# Reading a minibinder interface on a MarR family regulator

The binder covers a patch where helices and loops of the target meet, with hydrophobic side chains lying beside charged ones and a stretch of accessible backbone. The target is a MarR family transcriptional regulator from Actinomycetes, and the binder is a helical protein of 63 residues.

Target sequence: MERETRGRQGEEPPPPADSGDDRGIEQDIDRELLDWWMLVMQGFHATHGSLASELTDRFNLGPGAAEVLVRLLSAPKYRMPMTRLAHETRKSSGGFTKLGDRLCNAGLTRRVTCQDDRRLIYLELTDQGKDMARAISQLLTQIMRARVLTPLGRDGFAKLADVMRELRDANDDLGK

Starting binder: GLTGDERQMSRNLAEFLLEDNKDNPKLTASMVADTVIAFVLGADEVSPEIRNEVEEIVRELMA

A model of the two together, with the target as the first chain:
């Protein structure tokens, strides 16, 4: 199997063929996929950076803690199993346990046991935690209107959420 | 002034906020106190005496 090369501007042509060196690596590069992925990352960092900055400025709060409070606010009885929260927030079990301890010590959440399975520990919002989670949710909604809904429209935002759901489901723990 | 329960709740929330935001070099006691007043005392504004009590708690934790 022959491969060929040749001249650039002031330099090179495409080769024929295959030379048994780094050709496999170059053949695996798909620049369109990389360009698309870089745009996805740029869009995420631009919007997420704005959300994180506002949480810091308005609540002195990191985005990880804010996410937990908002997820609990949306959950039935304002509680979720700690293992599910750790999984959904992409934290290690140890990292999530520390955040849970801090939220409980702050009076924002409490631990409760599941009546049907006493091995399950839920994290549940206190009344103080509900108040804070509501204020956070209102701020996040305002930011999303300005930074996501305005440029994309409601249909655009919904499509973005749908494709991100597909990616999450296709890649979520890969067999867990 | 603050009741004993309010003082303890203020300290607990302030400790959490300071740790969760420890990498922010612009964090001030006043900024943290605003959040504590809102969510421990349930008020947008409080007397200057109460605000000073909350700010002192935060400053002690920042020291």
């Amino acid at each position: 199997m022959e491969r060929e090369t040749r001249g650039r501007q002031g330099e090179e042509p495409p080769p024929p063929a295959d030379s048994g060196d780094d050709r496999g690596i170059e053949q695996d590069i798909d620049r369109e996929l990389l360009d698309w992925w870089m745009l996805v990352m740029q869009g995420f960092h631009a919007t997420h950076g704005s959300l994180a900055s506002e949480l810091t400025d308005r609540f002195n709060l990191g985005p990880g803690a804010a996410e937990v409070l908002v997820r609990l606010l949306s959950a039935p009885k304002y509680r979720m199993p700690m293992t599910r929260l750790a999984h959904e927030t992409r934290k290690s079990s140890g990292g999530f346990t520390k955040l849970g301890d801090r939220l409980c010590n702050a009076g924002l959440t409490r631990r409760v046991t599941c009546q049907d399975d006493r091995r399950l520990i839920y994290l549940e919002l206190t009344d103080q935690g509900k108040d804070m989670a509501r204020a956070i949710s209102q701020l996040l909604t305002q930011i999303m209107r300005a930074r996501v809904l305005t440029p994309l429209g409601r249909d655009g935002f919904a499509k973005l959420a749908d494709v991100m759901r597909e990616l999450r489901d296709a890649n979520d723990d890969l067999g867990k | 002034g603050l009741t004993g329960d309010e003082r303890q709740m203020s300290r607990n929330l302030a400790e959490f906020l300071l740790e969760d935001n420890k990498d922010n070099p612009k964090l001030t006691a006043s900024m943290v106190a605003d959040t504590v007043i809102a969510f421990v005392l349930g008020a947008d504004e409080v007397s200057p005496e109460i605000r000073n009590e909350v700010e002192e708690i935060v400053r002690e934790l920042m020291a």

At the start, the binder's first helix lies across target residues Asn60 to Gly62, Arg102, Leu103, Ala106 and Leu108. Its second helix meets target Phe59, Asn60, Asp131, Met132 and Ala135.

All structures and binding effects described here are computed predictions, with no laboratory measurement behind them. Each trial makes one edit to the parent sequence, meaning the best binder so far.

## Trial 1: Asp20 to Arg

Q: What happens when Asp20 to Arg reverses a charge on the binder's first helix?

A: The variant comes out far behind in the prediction. Asp20 forms a salt bridge with target Arg102 and a hydrogen bond to the backbone of target Gly62. The variant cannot be placed reliably, but arginine would probably forfeit both and repel Arg102.

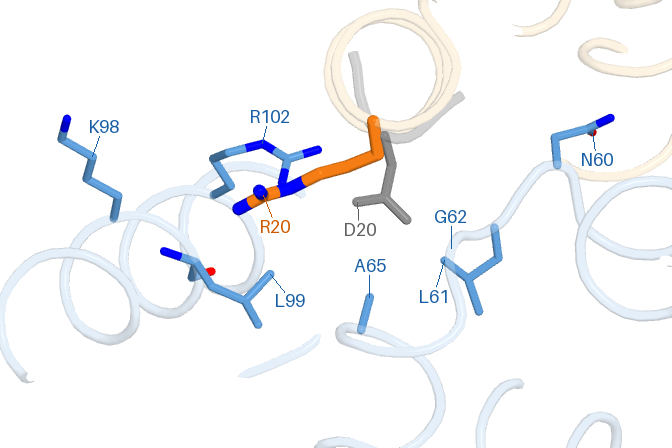
Asp20 to Arg, overlaid on the parent's pose near target Gly62 and Arg102, with the old side chain gray, the new one orange and target residues blue. Dashes in these pictures mark polar contacts in a single prediction; the text goes by what most predictions agree on, which may be fewer bonds.

## Trial 2: Phe16 to Tyr

Q: How does Phe16 to Tyr, which adds a hydroxyl on the first helix, fare?

A: It ranks lower. Phe16 nestles among target Leu61, Arg102, Leu103, Ala106 and Leu108, with a backbone hydrogen bond to Arg102. Tyrosine's position is uncertain, though burying a polar group in this largely hydrophobic site is plausibly costly.

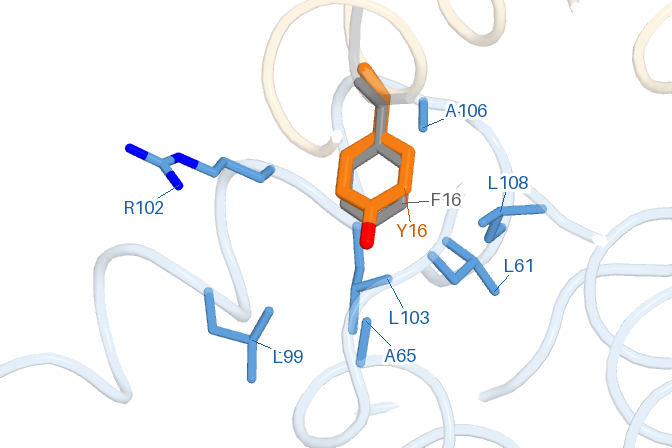
Phe16 to Tyr among target Leu61, Arg102, Leu103 and Leu108.

## Trial 3: Phe39 to Trp

Q: What does Phe39 to Trp, a larger ring on the second helix, do?

A: The variant is predicted to bind more weakly. Phe39 rests against target Phe59, Asp131, Met132 and Ala135. No dependable arrangement emerges for tryptophan, which may be too broad for that space.

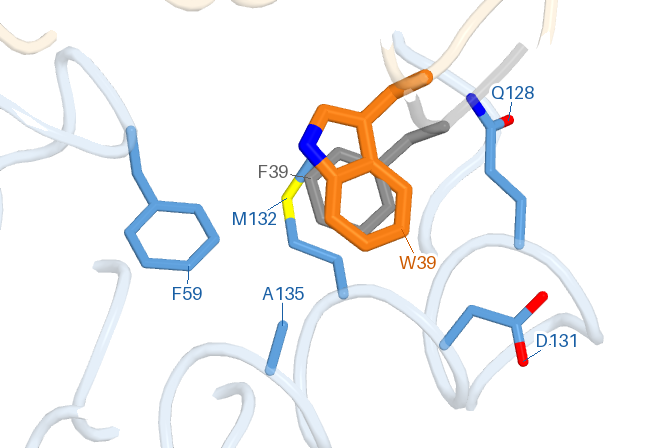
Phe39 to Trp beside target Phe59, Asp131, Met132 and Ala135.

## Trial 4: Leu13 to Phe

Q: How does Leu13 to Phe, on the first helix, affect the complex?

A: It is predicted to destabilize the complex severely. Leu13 touches target Leu108 and Met132. The new contacts are unresolved, but since both side chains are hydrophobic, the ring's size and shape are the likely problem.

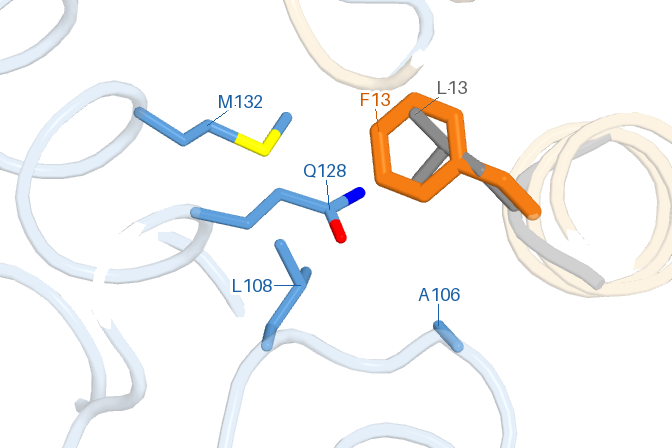
Leu13 to Phe near target Leu108 and Met132.

## Trial 5: Phe16 to Trp

Q: Where does Phe16 to Trp rank?

A: Far lower than the parent sequence. With no trustworthy model of the complex, we can only infer that the double ring crowds the target leucines around Phe16. Alongside tyrosine, this suggests a site with little spare room.

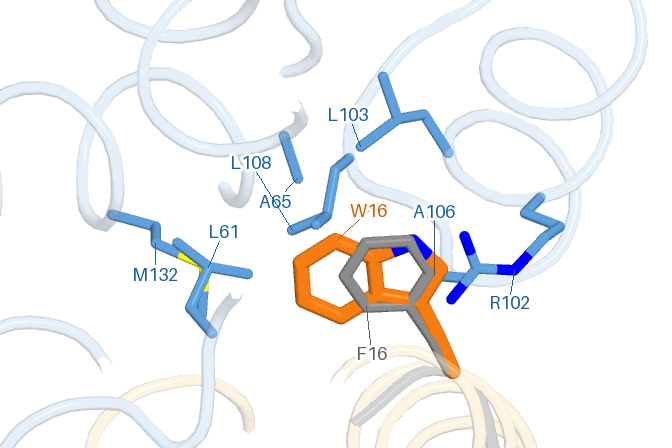
Phe16 to Trp, overlaid on the parent's pose among target Leu61, Leu103 and Leu108.

## Trial 6: Asn21 to Tyr

Q: What follows from Asn21 to Tyr, late in the first helix?

A: The edit is predicted to be damaging. Asn21 lies against target Asn60, in a loop. Where tyrosine would sit is unclear, but its bulk may hold the helix away from that loop.

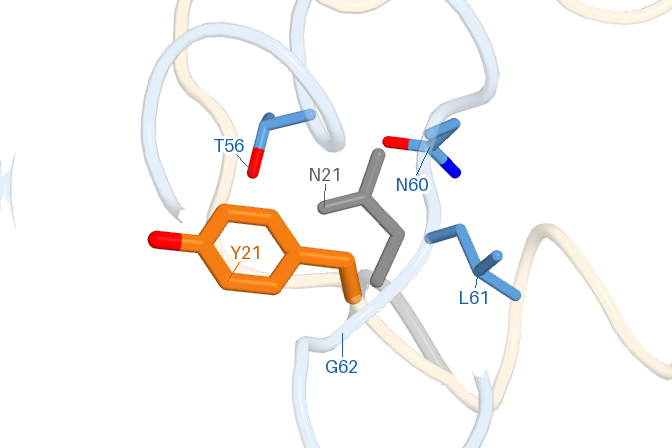
Asn21 to Tyr near target Thr56 and Asn60.

## Trial 7: Asn12 to Phe

Q: Asn12 to Phe makes a polar position on the first helix hydrophobic. What is the result?

A: Much weaker binding is predicted. Asn12 contacts target Ala106, and the variant finds no convincing placement. A large ring may not fit so close to the target helix.

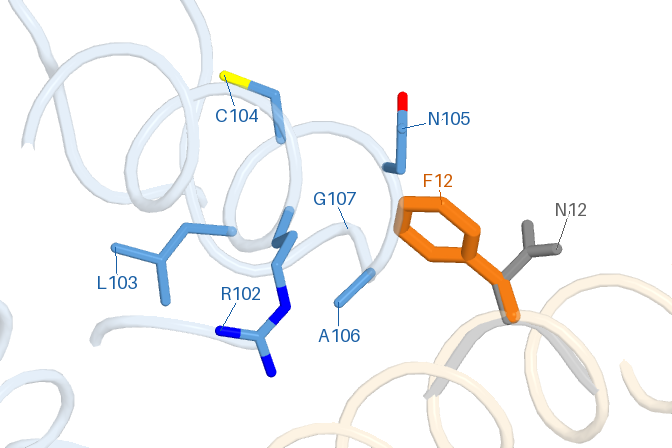
Asn12 to Phe, overlaid on the parent's pose near target Asn105 and Ala106.

## Trial 8: Leu17 to Ile

Q: What does Leu17 to Ile, an exchange of isomers, change?

A: The variant comes out behind in the prediction. Leu17 leans on target Asn60 from the first helix, while isoleucine's contacts remain uncertain. Branching nearer the backbone could alter the fit, and it generally suits helices less well.

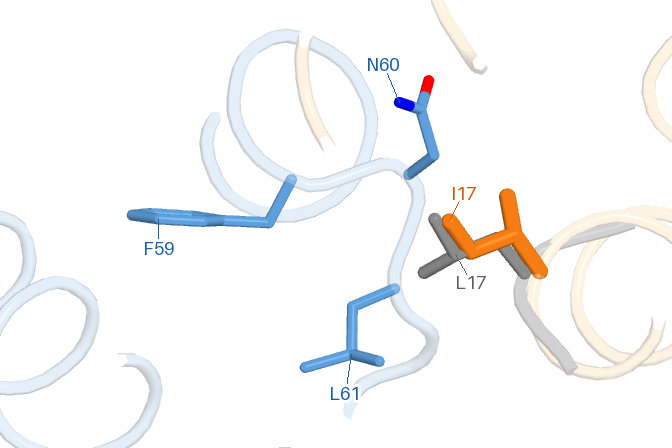
Leu17 to Ile beside target Phe59, Asn60 and Leu61.

## Trial 9: Asp20 to Glu

Q: How does Asp20 to Glu, a longer side chain with the same charge, fare?

A: It is predicted to bind more tightly, and Glu20 enters the parent sequence. Glutamate keeps the salt bridge with target Arg102 and the hydrogen bond to the backbone of target Gly62. Its extra methylene may let it reach these partners with less strain.

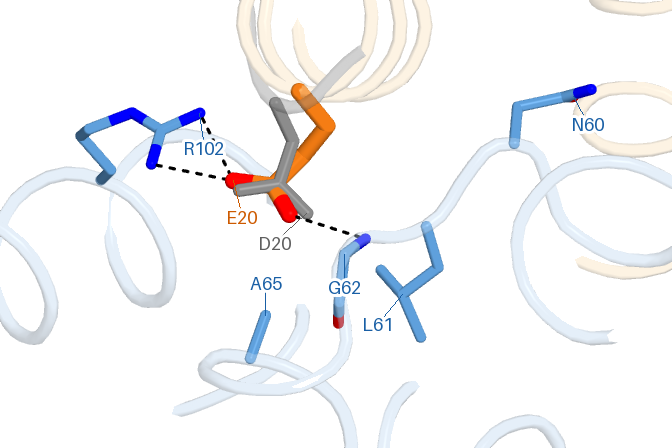
Asp20 to Glu near target Gly62 and Arg102.

## Trial 10: Leu13 to Pro

Q: What is the effect of Leu13 to Pro?

A: The edit is predicted to be very damaging. Leucine's contact with target Leu108 and Met132 gives way to a complex that cannot be modelled reliably. Proline lacks the amide hydrogen a helix needs, so it probably distorts the first helix as well as removing hydrophobic surface.

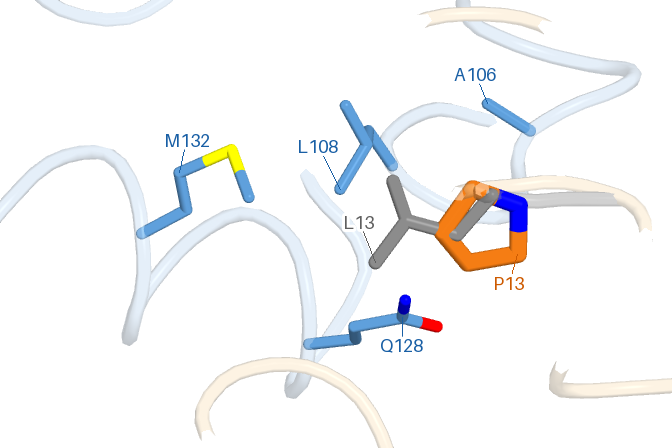
Leu13 to Pro, overlaid on the parent's pose near target Leu108 and Met132.

## Trial 11: Phe39 to Met

Q: Phe39 to Met trades a ring for a flexible chain. Where does it rank?

A: It ranks far lower. Methionine's placement is unresolved, but it likely cannot reproduce the flat face that Phe39 offers target Phe59 and Met132.

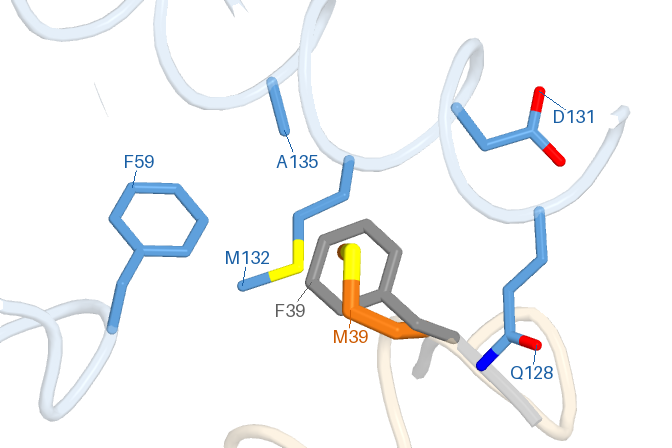
Phe39 to Met beside target Phe59, Met132 and Ala135.

## Trial 12: Met9 to Arg

Q: What happens when Met9 to Arg adds a positive charge to the first helix?

A: The variant comes out ahead in the prediction, so Arg9 is carried forward. Methionine and arginine both only graze target Gln128, and the contacts do not explain the gain.

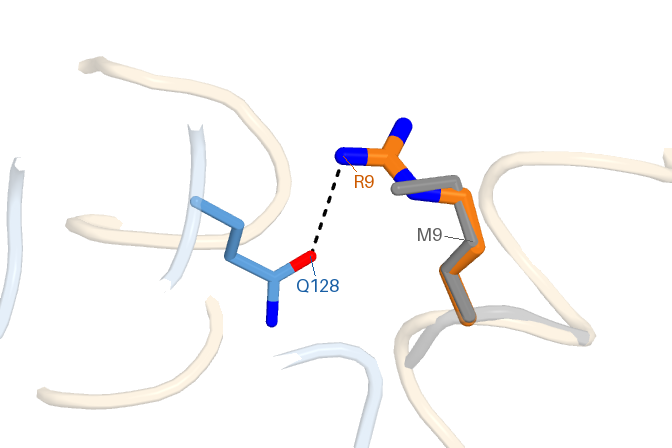
Met9 to Arg near target Gln128.

## Trial 13: Phe39 to Leu

Q: How does Phe39 to Leu affect the complex?

A: It is predicted to destabilize the complex greatly. Leucine has no reliable position in the hollow by target Phe59 and Ala135. Both nonaromatic replacements cost a great deal and tryptophan also falls behind, suggesting that ring shape and size each matter.

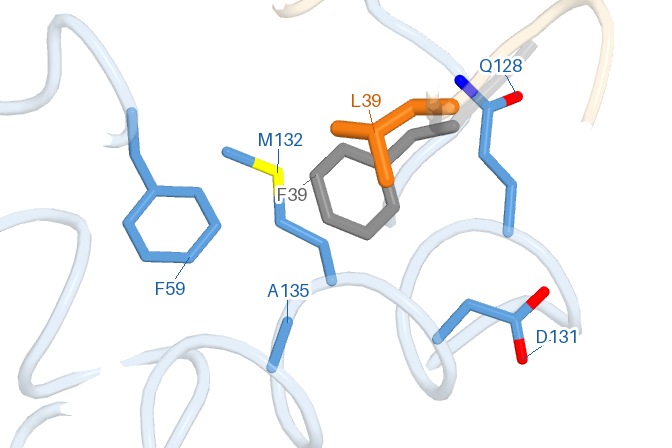
Phe39 to Leu beside target Phe59, Asp131 and Ala135.

## Trial 14: Asn21 to Ser

Q: What does the shorter side chain of Asn21 to Ser do?

A: The edit is predicted to be advantageous and joins the parent sequence. Before it, Asn21 touches target Asn60 and hydrogen bonds to its backbone; serine keeps only the touch. Elsewhere, binder Glu20 gains contact with target Leu61 and binder Asn24 with target Thr56, while binder Leu27 loses its packing against Asn60. A small residue may let the helix settle better, which fits the tyrosine result.

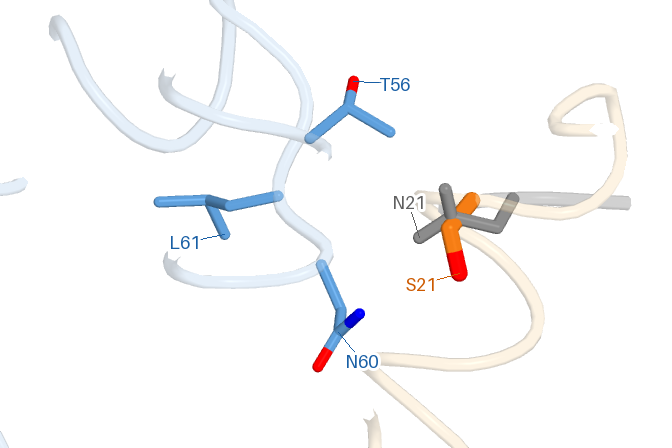
Asn21 to Ser near target Thr56, Asn60 and Leu61.

## Trial 15: Thr35 to Asn

Q: How does Thr35 to Asn, a hydroxyl exchanged for an amide on the second helix, fare?

A: It is predicted to stabilize the complex, and Asn35 is kept. Like threonine, it rests on target Phe59 and hydrogen bonds to target Asn60, but it also bonds to the backbone of target Arg58 and Phe59, a likely source of the gain. Binder Lys26 now forms a salt bridge with target Asp57, which binder Met31 also touches, while binder Glu19 loses contact with target Arg102.

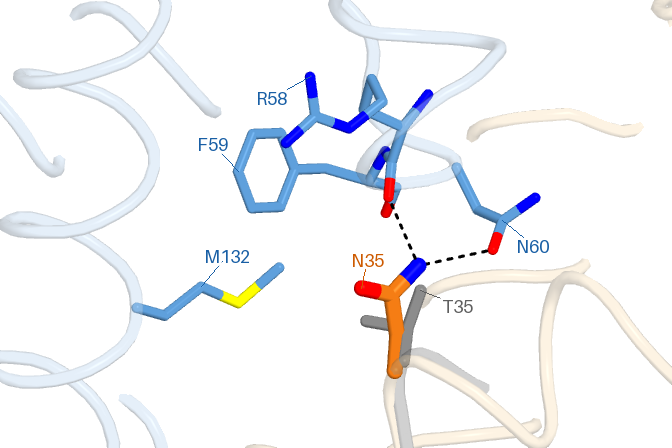
Thr35 to Asn beside target Arg58, Phe59 and Asn60.

## Trial 16: Leu27 to Tyr

Q: What follows from Leu27 to Tyr, in the loop between the binder's first and second helices?

A: Weaker binding is predicted. Either residue merely brushes target Asn60, but the salt bridge from binder Lys26 to target Asp57 disappears. Tyrosine may act indirectly, by shifting the loop.

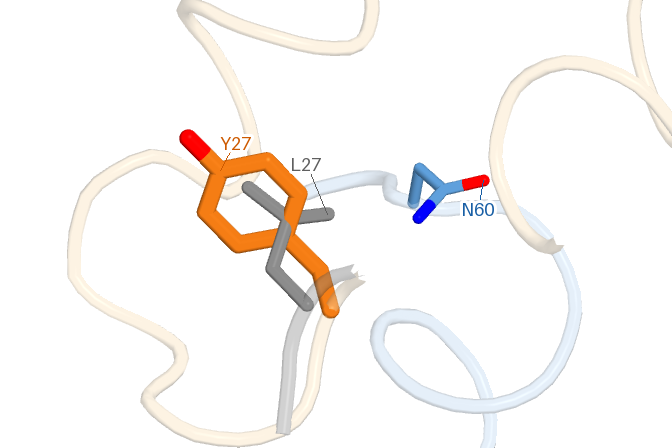
Leu27 to Tyr near target Asn60.

## Trial 17: Asn35 to Leu

Q: Asn35 to Leu keeps a similar shape without the polarity. Where does it land?

A: Far behind in the prediction. Leucine still touches target Phe59 and Asn60, but its side chain cannot make asparagine's hydrogen bonds. Binder Met31 also leaves target Asp57, although binder Glu19 regains target Arg102. Packing alone seems insufficient here.

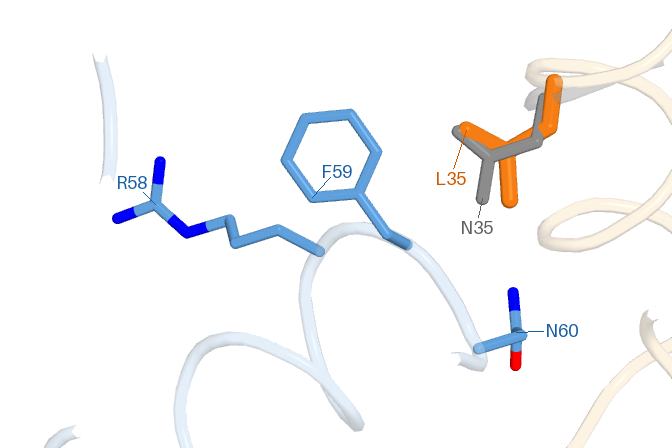
Asn35 to Leu beside target Arg58, Phe59 and Asn60.

## What this target wants from a binder

The best design carries Met9 to Arg, Asp20 to Glu, Asn21 to Ser and Thr35 to Asn. It ranks far higher than the start, and its interface is predicted with confidence.

Final binder: GLTGDERQRSRNLAEFLLEESKDNPKLTASMVADNVIAFVLGADEVSPEIRNEVEEIVRELMA

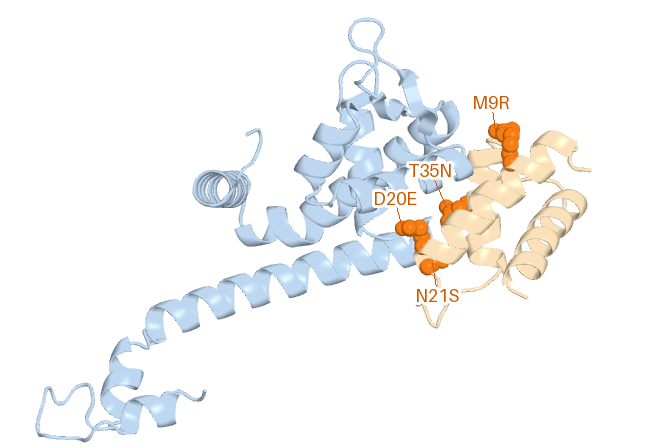
The final complex, with the target pale blue, the binder pale orange and side chains that differ from the start as orange spheres.

The predictions favor closely fitted hydrophobic side chains: binder Leu13 against target Leu108, binder Phe16 among target Leu61, Leu103 and Leu108, and binder Phe39 beside target Phe59 and Met132. They also prefer leucine to isoleucine at binder position 17.

Around this core, they favor polar groups that reach the target's backbone. Binder Glu20 engages the Gly62 backbone and the charge of Arg102, while binder Asn35 bonds along target Arg58 to Asn60. A small serine suits binder position 21, and arginine is preferred at position 9 for reasons that remain unclear.

The choices they disfavor in the binder are larger rings at 16 or 39, nonaromatic replacements at 39, bulky aromatics at 12, 13, 21 or 27, proline at 13, a positive charge at 20, and a side chain at 35 that cannot form hydrogen bonds.